Client: The target is a DUF7768 domain-containing protein from Streptomyces: MIEAKPASPLLVYVACPSRMASRADEFQNVVVEGGHAPLNPFLAFPYPLFEGGPPGRERTLEWCCRLIDICDEVWLFGISAGTLFEVQHLLSRGRRKDLRDFTDVYDDEVETRRFELEQLIAQA

The starting design is a 67-residue minibinder: RRRPLSPEDARFLAGALALQAVNRLGKVRIVRREVREFFDSGGPLPEPVARFYEEHRDEIAEIISRR

A model of the two together, with the target as the first chain:
Amino acid sequence: MIEAKPASPLLVYVACPSRMASRADEFQNVVVEGGHAPLNPFLAFPYPLFEGGPPGRERTLEWCCRLIDICDEVWLFGISAGTLFEVQHLLSRGRRKDLRDFTDVYDDEVETRRFELEQLIAQA
Amino acid sequence: RRRPLSPEDARFLAGALALQAVNRLGKVRIVRREVREFFDSGGPLPEPVARFYEEHRDEIAEIISRR
């Protein structure tokens, strides 16, 4: 069931690394508990049909970027090459204010690539 | 909020929301070619996603209209 809460709901893009895709229900619930509607690309664009299927990685990432452009905010749950690409896209649109960083809470590997995220934000 | 979505973006979002919901409720077999055609060129939503969309169209429309 698609979840929507009353009072000023936002549409939130869930940005998480593929290694954390199995935690989709967890991240969906974080967004719903925040009062918003979540959109998780691993649920909307399942790997066998998209990145690993005929569209391929490049086309799938383009569609993810289109979803980011449509969503009100991006909530970041982990750092990877993929999520850094998504953050870079959001920042290229001048939308730093729309980024919510939750990586310190949810990403056990956050320290591996934290400086890359910090550099993207600093240069935006 | 933001400007209202174009019809093309609203349709794109509706498909993504419907597919997300179907996948979250449990897997349903979906034909790869039809999924690609929907997102790439505006083809029809494949079954059973299309049925889910019709059953929940008001809910999906509300999410889209509030964004």

Where do they meet?

Consultant: The binder's first two helices cover a largely hydrophobic target surface that includes Phe45, Phe50, Trp63, Leu67 and Ile70, with Arg59 and Arg66 nearby. Its third helix and tail reach the target's N-terminal region. All structures and binding effects here are computed, not measured. Each design is compared with the baseline, the best so far.

Client: What does isoleucine in place of the binder's Glu8 do?

Consultant: Predicted binding is about unchanged. Glu8, in the first helix, hydrogen-bonds through its backbone to the target's Arg66, which isoleucine only grazes. That bond seems dispensable.

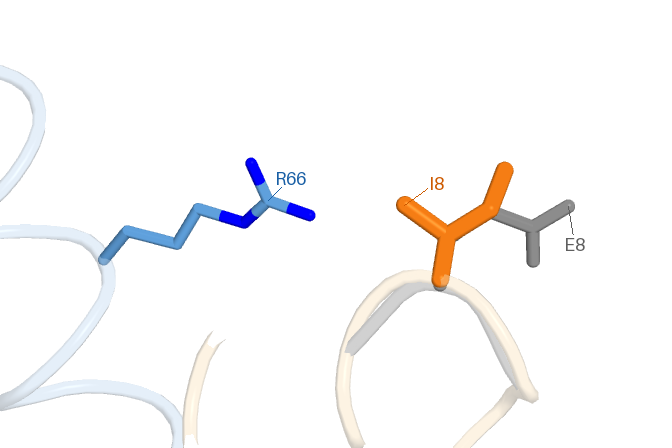
Isoleucine in place of Glu8 near Arg66, with the old side chain gray, the new one orange and the target blue. These views use one predicted model apiece and draw its polar contacts as dashes; the discussion ignores those that don't recur across predictions.

Client: And methionine in place of Phe12, in the same helix?

Consultant: The model finds it about as likely to bind. Methionine loses the ring's contact with the target's Phe45 but keeps Trp63, Arg66 and Leu67, so a flexible hydrophobic chain apparently suffices.

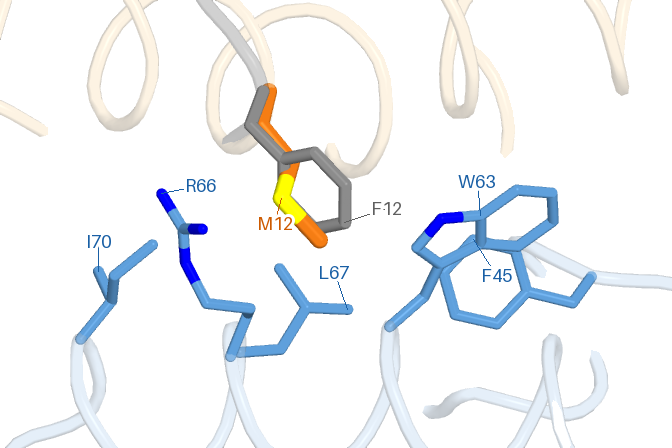
Methionine in place of Phe12, with the target's Phe45, Trp63, Arg66, Leu67 and Ile70.

Client: What about isoleucine in place of Phe39, in the second helix?

Consultant: That is predicted to diminish binding. Phenylalanine nestles against the target's Phe45, Phe50 and Trp63. Isoleucine retains only Trp63, and the binder shifts. This aromatic cluster probably suits a broad, flat ring.

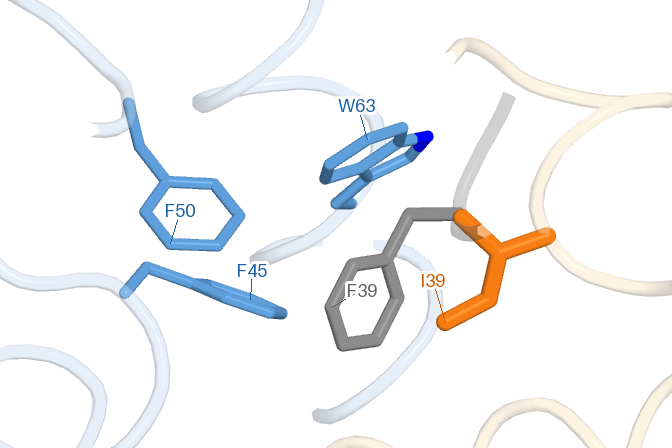
Isoleucine in place of Phe39, with the target's Phe45, Phe50 and Trp63.

Client: How does tyrosine in place of Phe52, in the third helix, fare?

Consultant: It is far more likely to bind, by the model, and becomes the baseline. Phe52 touches the target's Ile2, whereas tyrosine has no consistent partner on the target, and the binder's Ala21 and Ile60 also let go of Ile2. The contacts don't explain the gain.

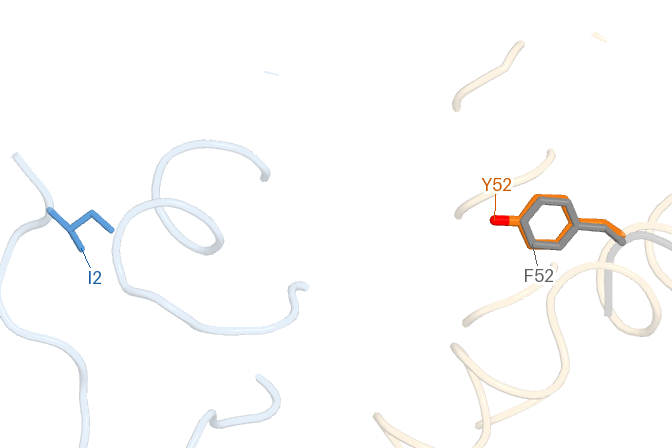
Tyrosine in place of Phe52, with the target's Ile2.

Client: With Tyr52 carried forward, what of glutamine in place of Asn23?

Consultant: The model makes this design less likely to bind. From the first helix, Asn23 hydrogen-bonds to the backbone of the target's Leu43. Glutamine touches Leu43 and Pro46 without that bond, and the binder's Arg24 loses its bond to the target's Asn29. An extra carbon probably misplaces the amide.

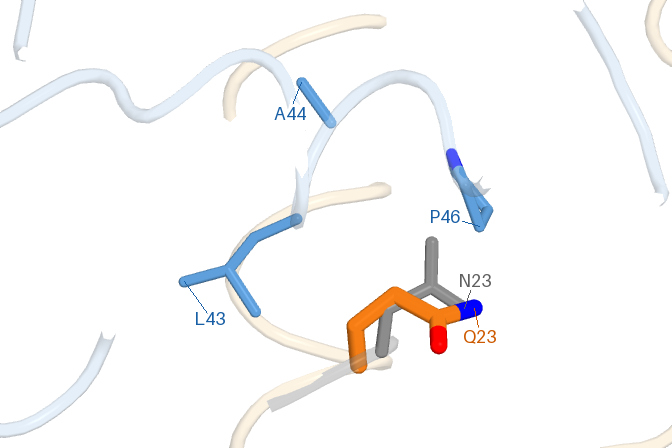
Glutamine in place of Asn23, with the target's Leu43, Ala44 and Pro46.

Client: Suppose we have arginine in place of Asp40.

Consultant: Expect diminished binding. Asp40, in the second helix, forms a salt bridge with the target's Arg59 and rests against Trp63. Arginine loses the bridge and merely brushes Trp63. Facing one positive charge with another presumably adds to the cost.

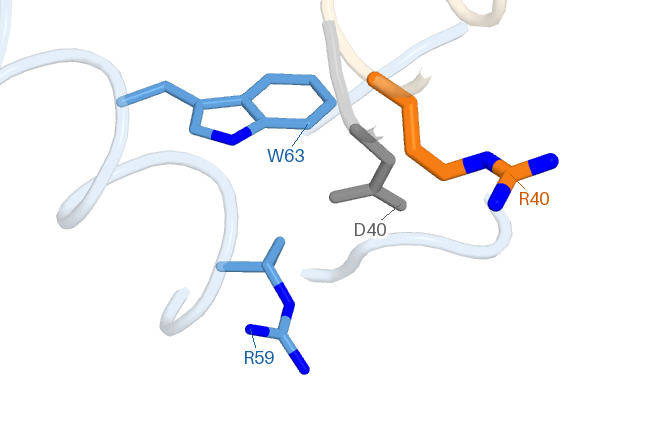
Arginine in place of Asp40, with the target's Arg59 and Trp63.

Client: What happens with glutamine in place of Ala16?

Consultant: Binding is predicted to diminish sharply. Ala16, in the first helix, sits against the target's Leu67. With glutamine, the model cannot place the binder reliably, so there are no new contacts to read. A long polar chain may not fit this greasy spot.

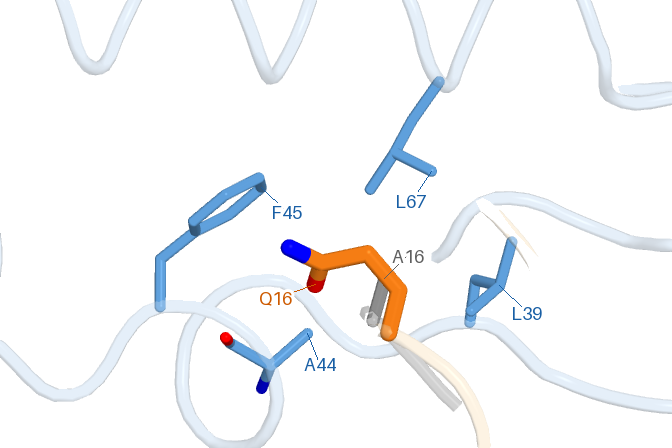
Glutamine in place of Ala16, with the target's Leu39, Ala44, Phe45 and Leu67.

Client: And lysine in place of Arg36, in the second helix?

Consultant: It makes little difference to predicted binding. Both long, positive side chains lie against the target's Pro54 and Pro55, so arginine's particular head group seems unnecessary.

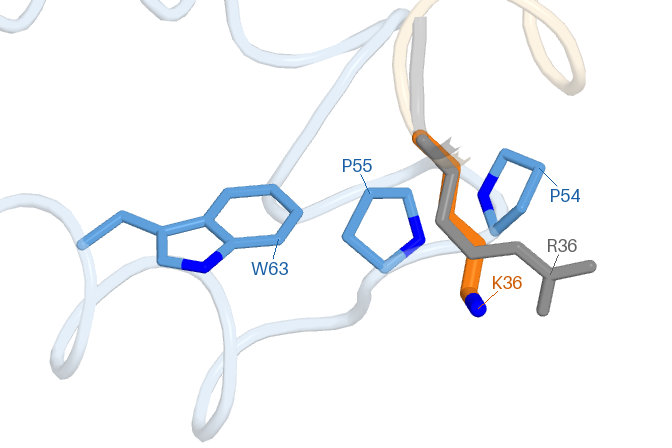
Lysine in place of Arg36, with the target's Pro54, Pro55 and Trp63.

Client: How about valine in place of Ala16?

Consultant: By the model, it is about as likely to bind as the baseline. Valine keeps the target's Leu67 and adds Phase-neighbouring Phe45, while the binder's Phe12 loses Phe45 and its Gln20 loses a hydrogen bond to the target's Gln28. There seems to be room for a compact nonpolar group, without net benefit.

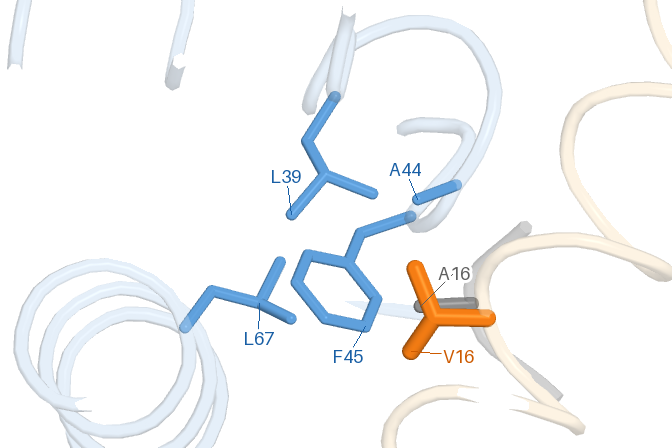
Valine in place of Ala16, with the target's Leu39, Ala44, Phe45 and Leu67.

Client: What about asparagine in place of Arg67, the binder's C-terminal residue?

Consultant: That design is far less likely to bind, by the model. Arginine lies against the target's Leu11 and hydrogen-bonds to the backbone of Ile70. Asparagine does neither and just skims Asp72, probably because it is too short.

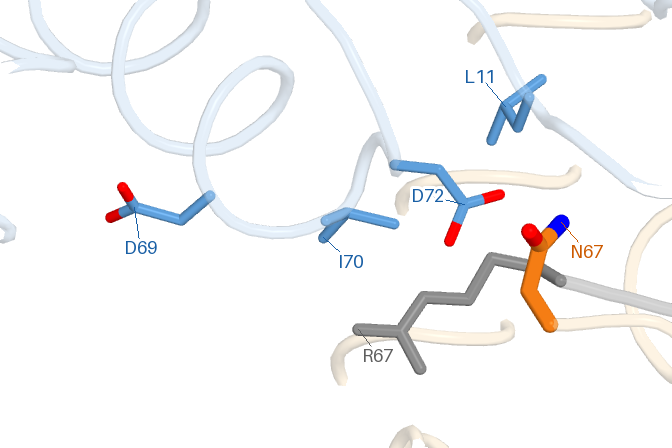
Asparagine in place of Arg67, with the target's Leu11, Asp69, Ile70 and Asp72.

Client: And asparagine in place of Ala16?

Consultant: It is predicted to diminish binding greatly. Where alanine meets the target's Leu67, asparagine leaves the binder with no dependable placement. Since it is close to valine in size, polarity is a likely culprit.

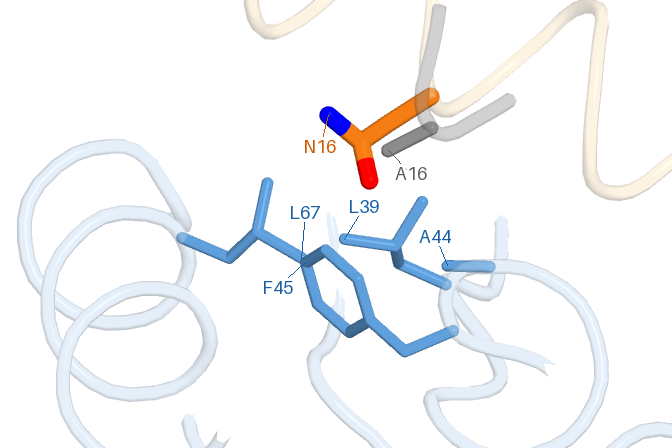
Asparagine in place of Ala16, with the target's Leu39, Ala44, Phe45 and Leu67.

Client: What does isoleucine in place of Phe39 do now that Tyr52 is present?

Consultant: It leaves the design much less likely to bind, by the model. Here isoleucine still reaches the target's Phe45, Phe50 and Trp63, though the binder's Arg36 loses Pro55 and its Arg67 trades Leu11 for side-chain contact with Ile70. Having the same neighbours may not reproduce a ring's close fit.

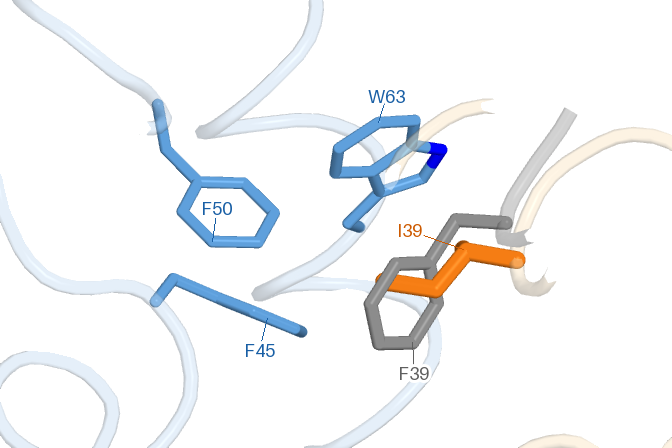
Isoleucine in place of Phe39 in the Tyr52 design, with the target's Phe45, Phe50 and Trp63.

Client: How does histidine in place of Ala16 fare?

Consultant: Predicted binding falls steeply. Histidine keeps the target's Leu67 and adds Ala44. The contacts lost elsewhere match those lost with valine, so they don't explain the drop. Burying a bulky, polar ring is the likelier problem.

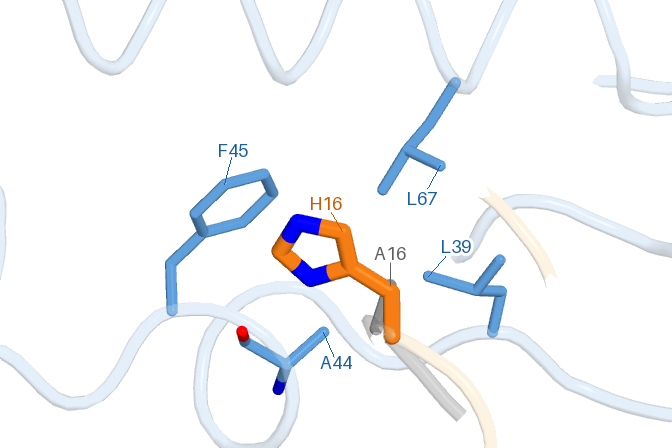
Histidine in place of Ala16, with the target's Leu39, Ala44, Phe45 and Leu67.

Client: What about alanine in place of Arg36?

Consultant: This substitution is predicted to boost binding greatly, and it joins Tyr52 in the baseline. Alanine gives up the target's Pro54, keeps Pro55 and gains Trp63. The binder's Leu19 picks up Pro46 and Phe50, although its Arg24 loses the bond to Asn29. Removing a long, charged chain may let the helices settle closer to the hydrophobic surface.

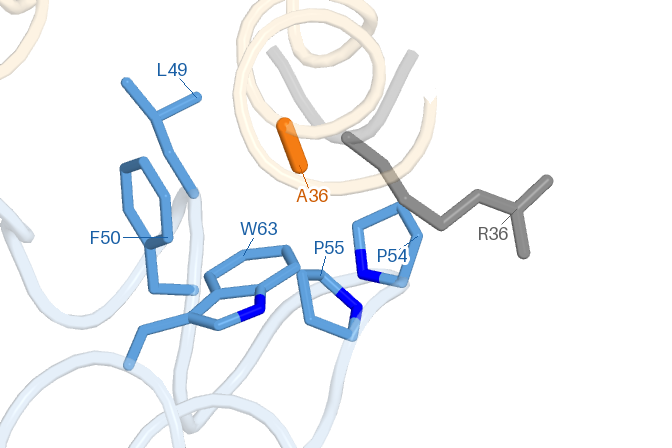
Alanine in place of Arg36, with the target's Leu49, Phe50, Pro54, Pro55 and Trp63.

Client: From there, what of tryptophan in place of Leu19, in the first helix?

Consultant: The model finds it far less likely to bind. Leucine fits against the target's Ala44, Pro46 and Phe50. Tryptophan swaps Phe50 for Leu49, while the binder's Val28 loses Pro46 and its Ile63 loses Ala37. The large ring plausibly disturbs the surrounding fit.

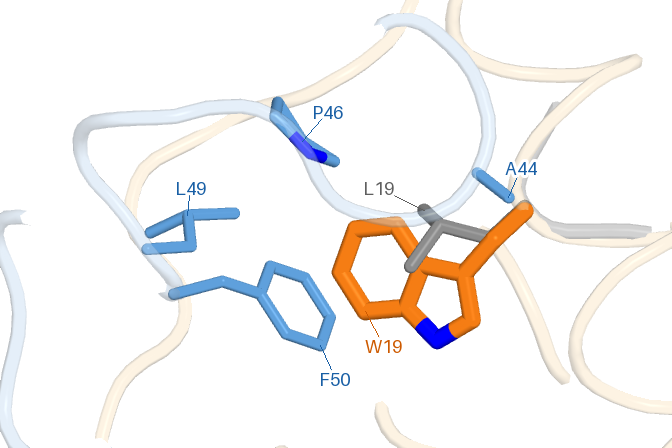
Tryptophan in place of Leu19, with the target's Ala44, Pro46, Leu49 and Phe50.

Client: And valine in place of Ala36?

Consultant: Binding is predicted to diminish. Valine adds the target's Leu49 and Phe50 to alanine's Pro55 and Trp63, but the binder's Leu19 and Val28 lose Pro46, and its Val35 loses Leu49. Even modest bulk here seems to displace neighbouring contacts.

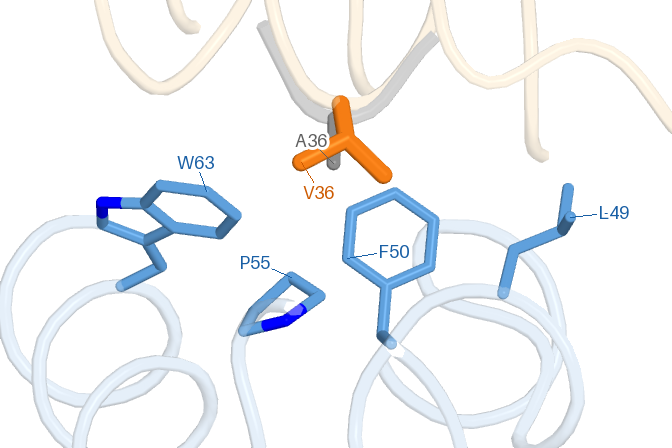
Valine in place of Ala36, with the target's Leu49, Phe50, Pro55 and Trp63.

Client: What does asparagine in place of Arg67 do alongside Ala36?

Consultant: It is far less likely to bind, by the model. Arginine's hold on the target's Leu11 and Ile70 disappears, and asparagine finds no lasting partner. Seeing this loss on both baselines suggests that the tail is an anchor.

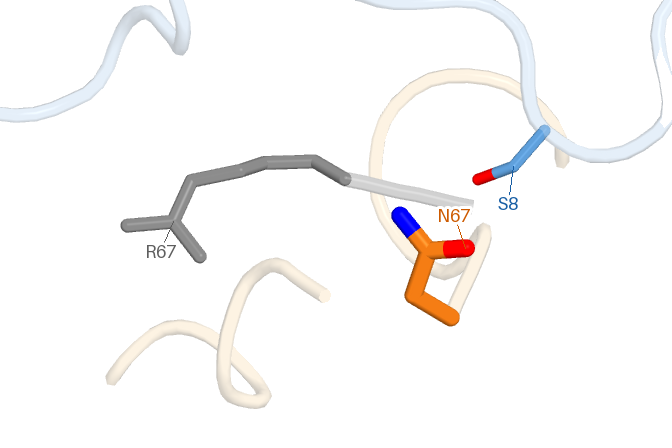
Asparagine in place of Arg67, with the old binder laid onto the new pose and the target's Ser8 drawn.

Client: Which design is best overall?

Consultant: The one with tyrosine in place of Phe52 and alanine in place of Arg36. It has a confidently modelled interface and is far more likely to bind than the start, by the model: RRRPLSPEDARFLAGALALQAVNRLGKVRIVRREVAEFFDSGGPLPEPVARYYEEHRDEIAEIISRR

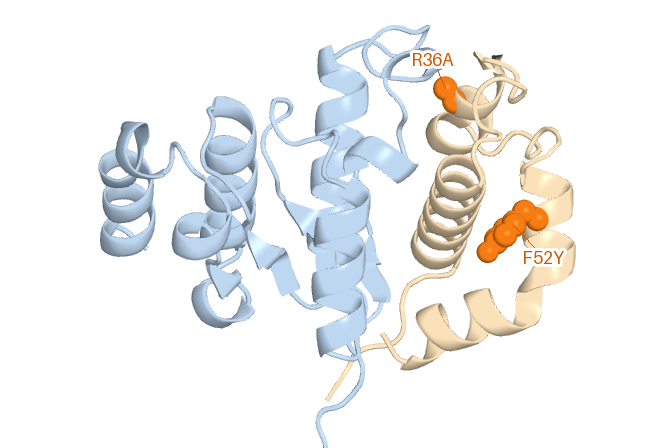
The final complex, with the target pale blue, the binder pale orange, and Tyr52 and Ala36 as orange spheres.

Client: So what does this target want from a binder?

Consultant: The predictions favor a closely fitted hydrophobic centre. On the binder, that means phenylalanine at 39 against the target's aromatic cluster, phenylalanine or methionine at 12, alanine or valine at 16, leucine at 19 and alanine at 36. Tyrosine at 52 is favored for reasons the contacts leave open.

Around that centre, they favor the binder's Asn23 and Arg67 bonding to target backbone, and its Asp40 pairing with the target's Arg59. The binder's Asp9, Gln20 and Arg24 also make polar contacts, with Arg66, Gln28 and Asp25 respectively, but their importance is untested.

They argue against polar side chains at 16, added bulk at 19 or 36, isoleucine at 39, a longer amide at 23, positive charge at 40 and a short side chain such as asparagine at 67.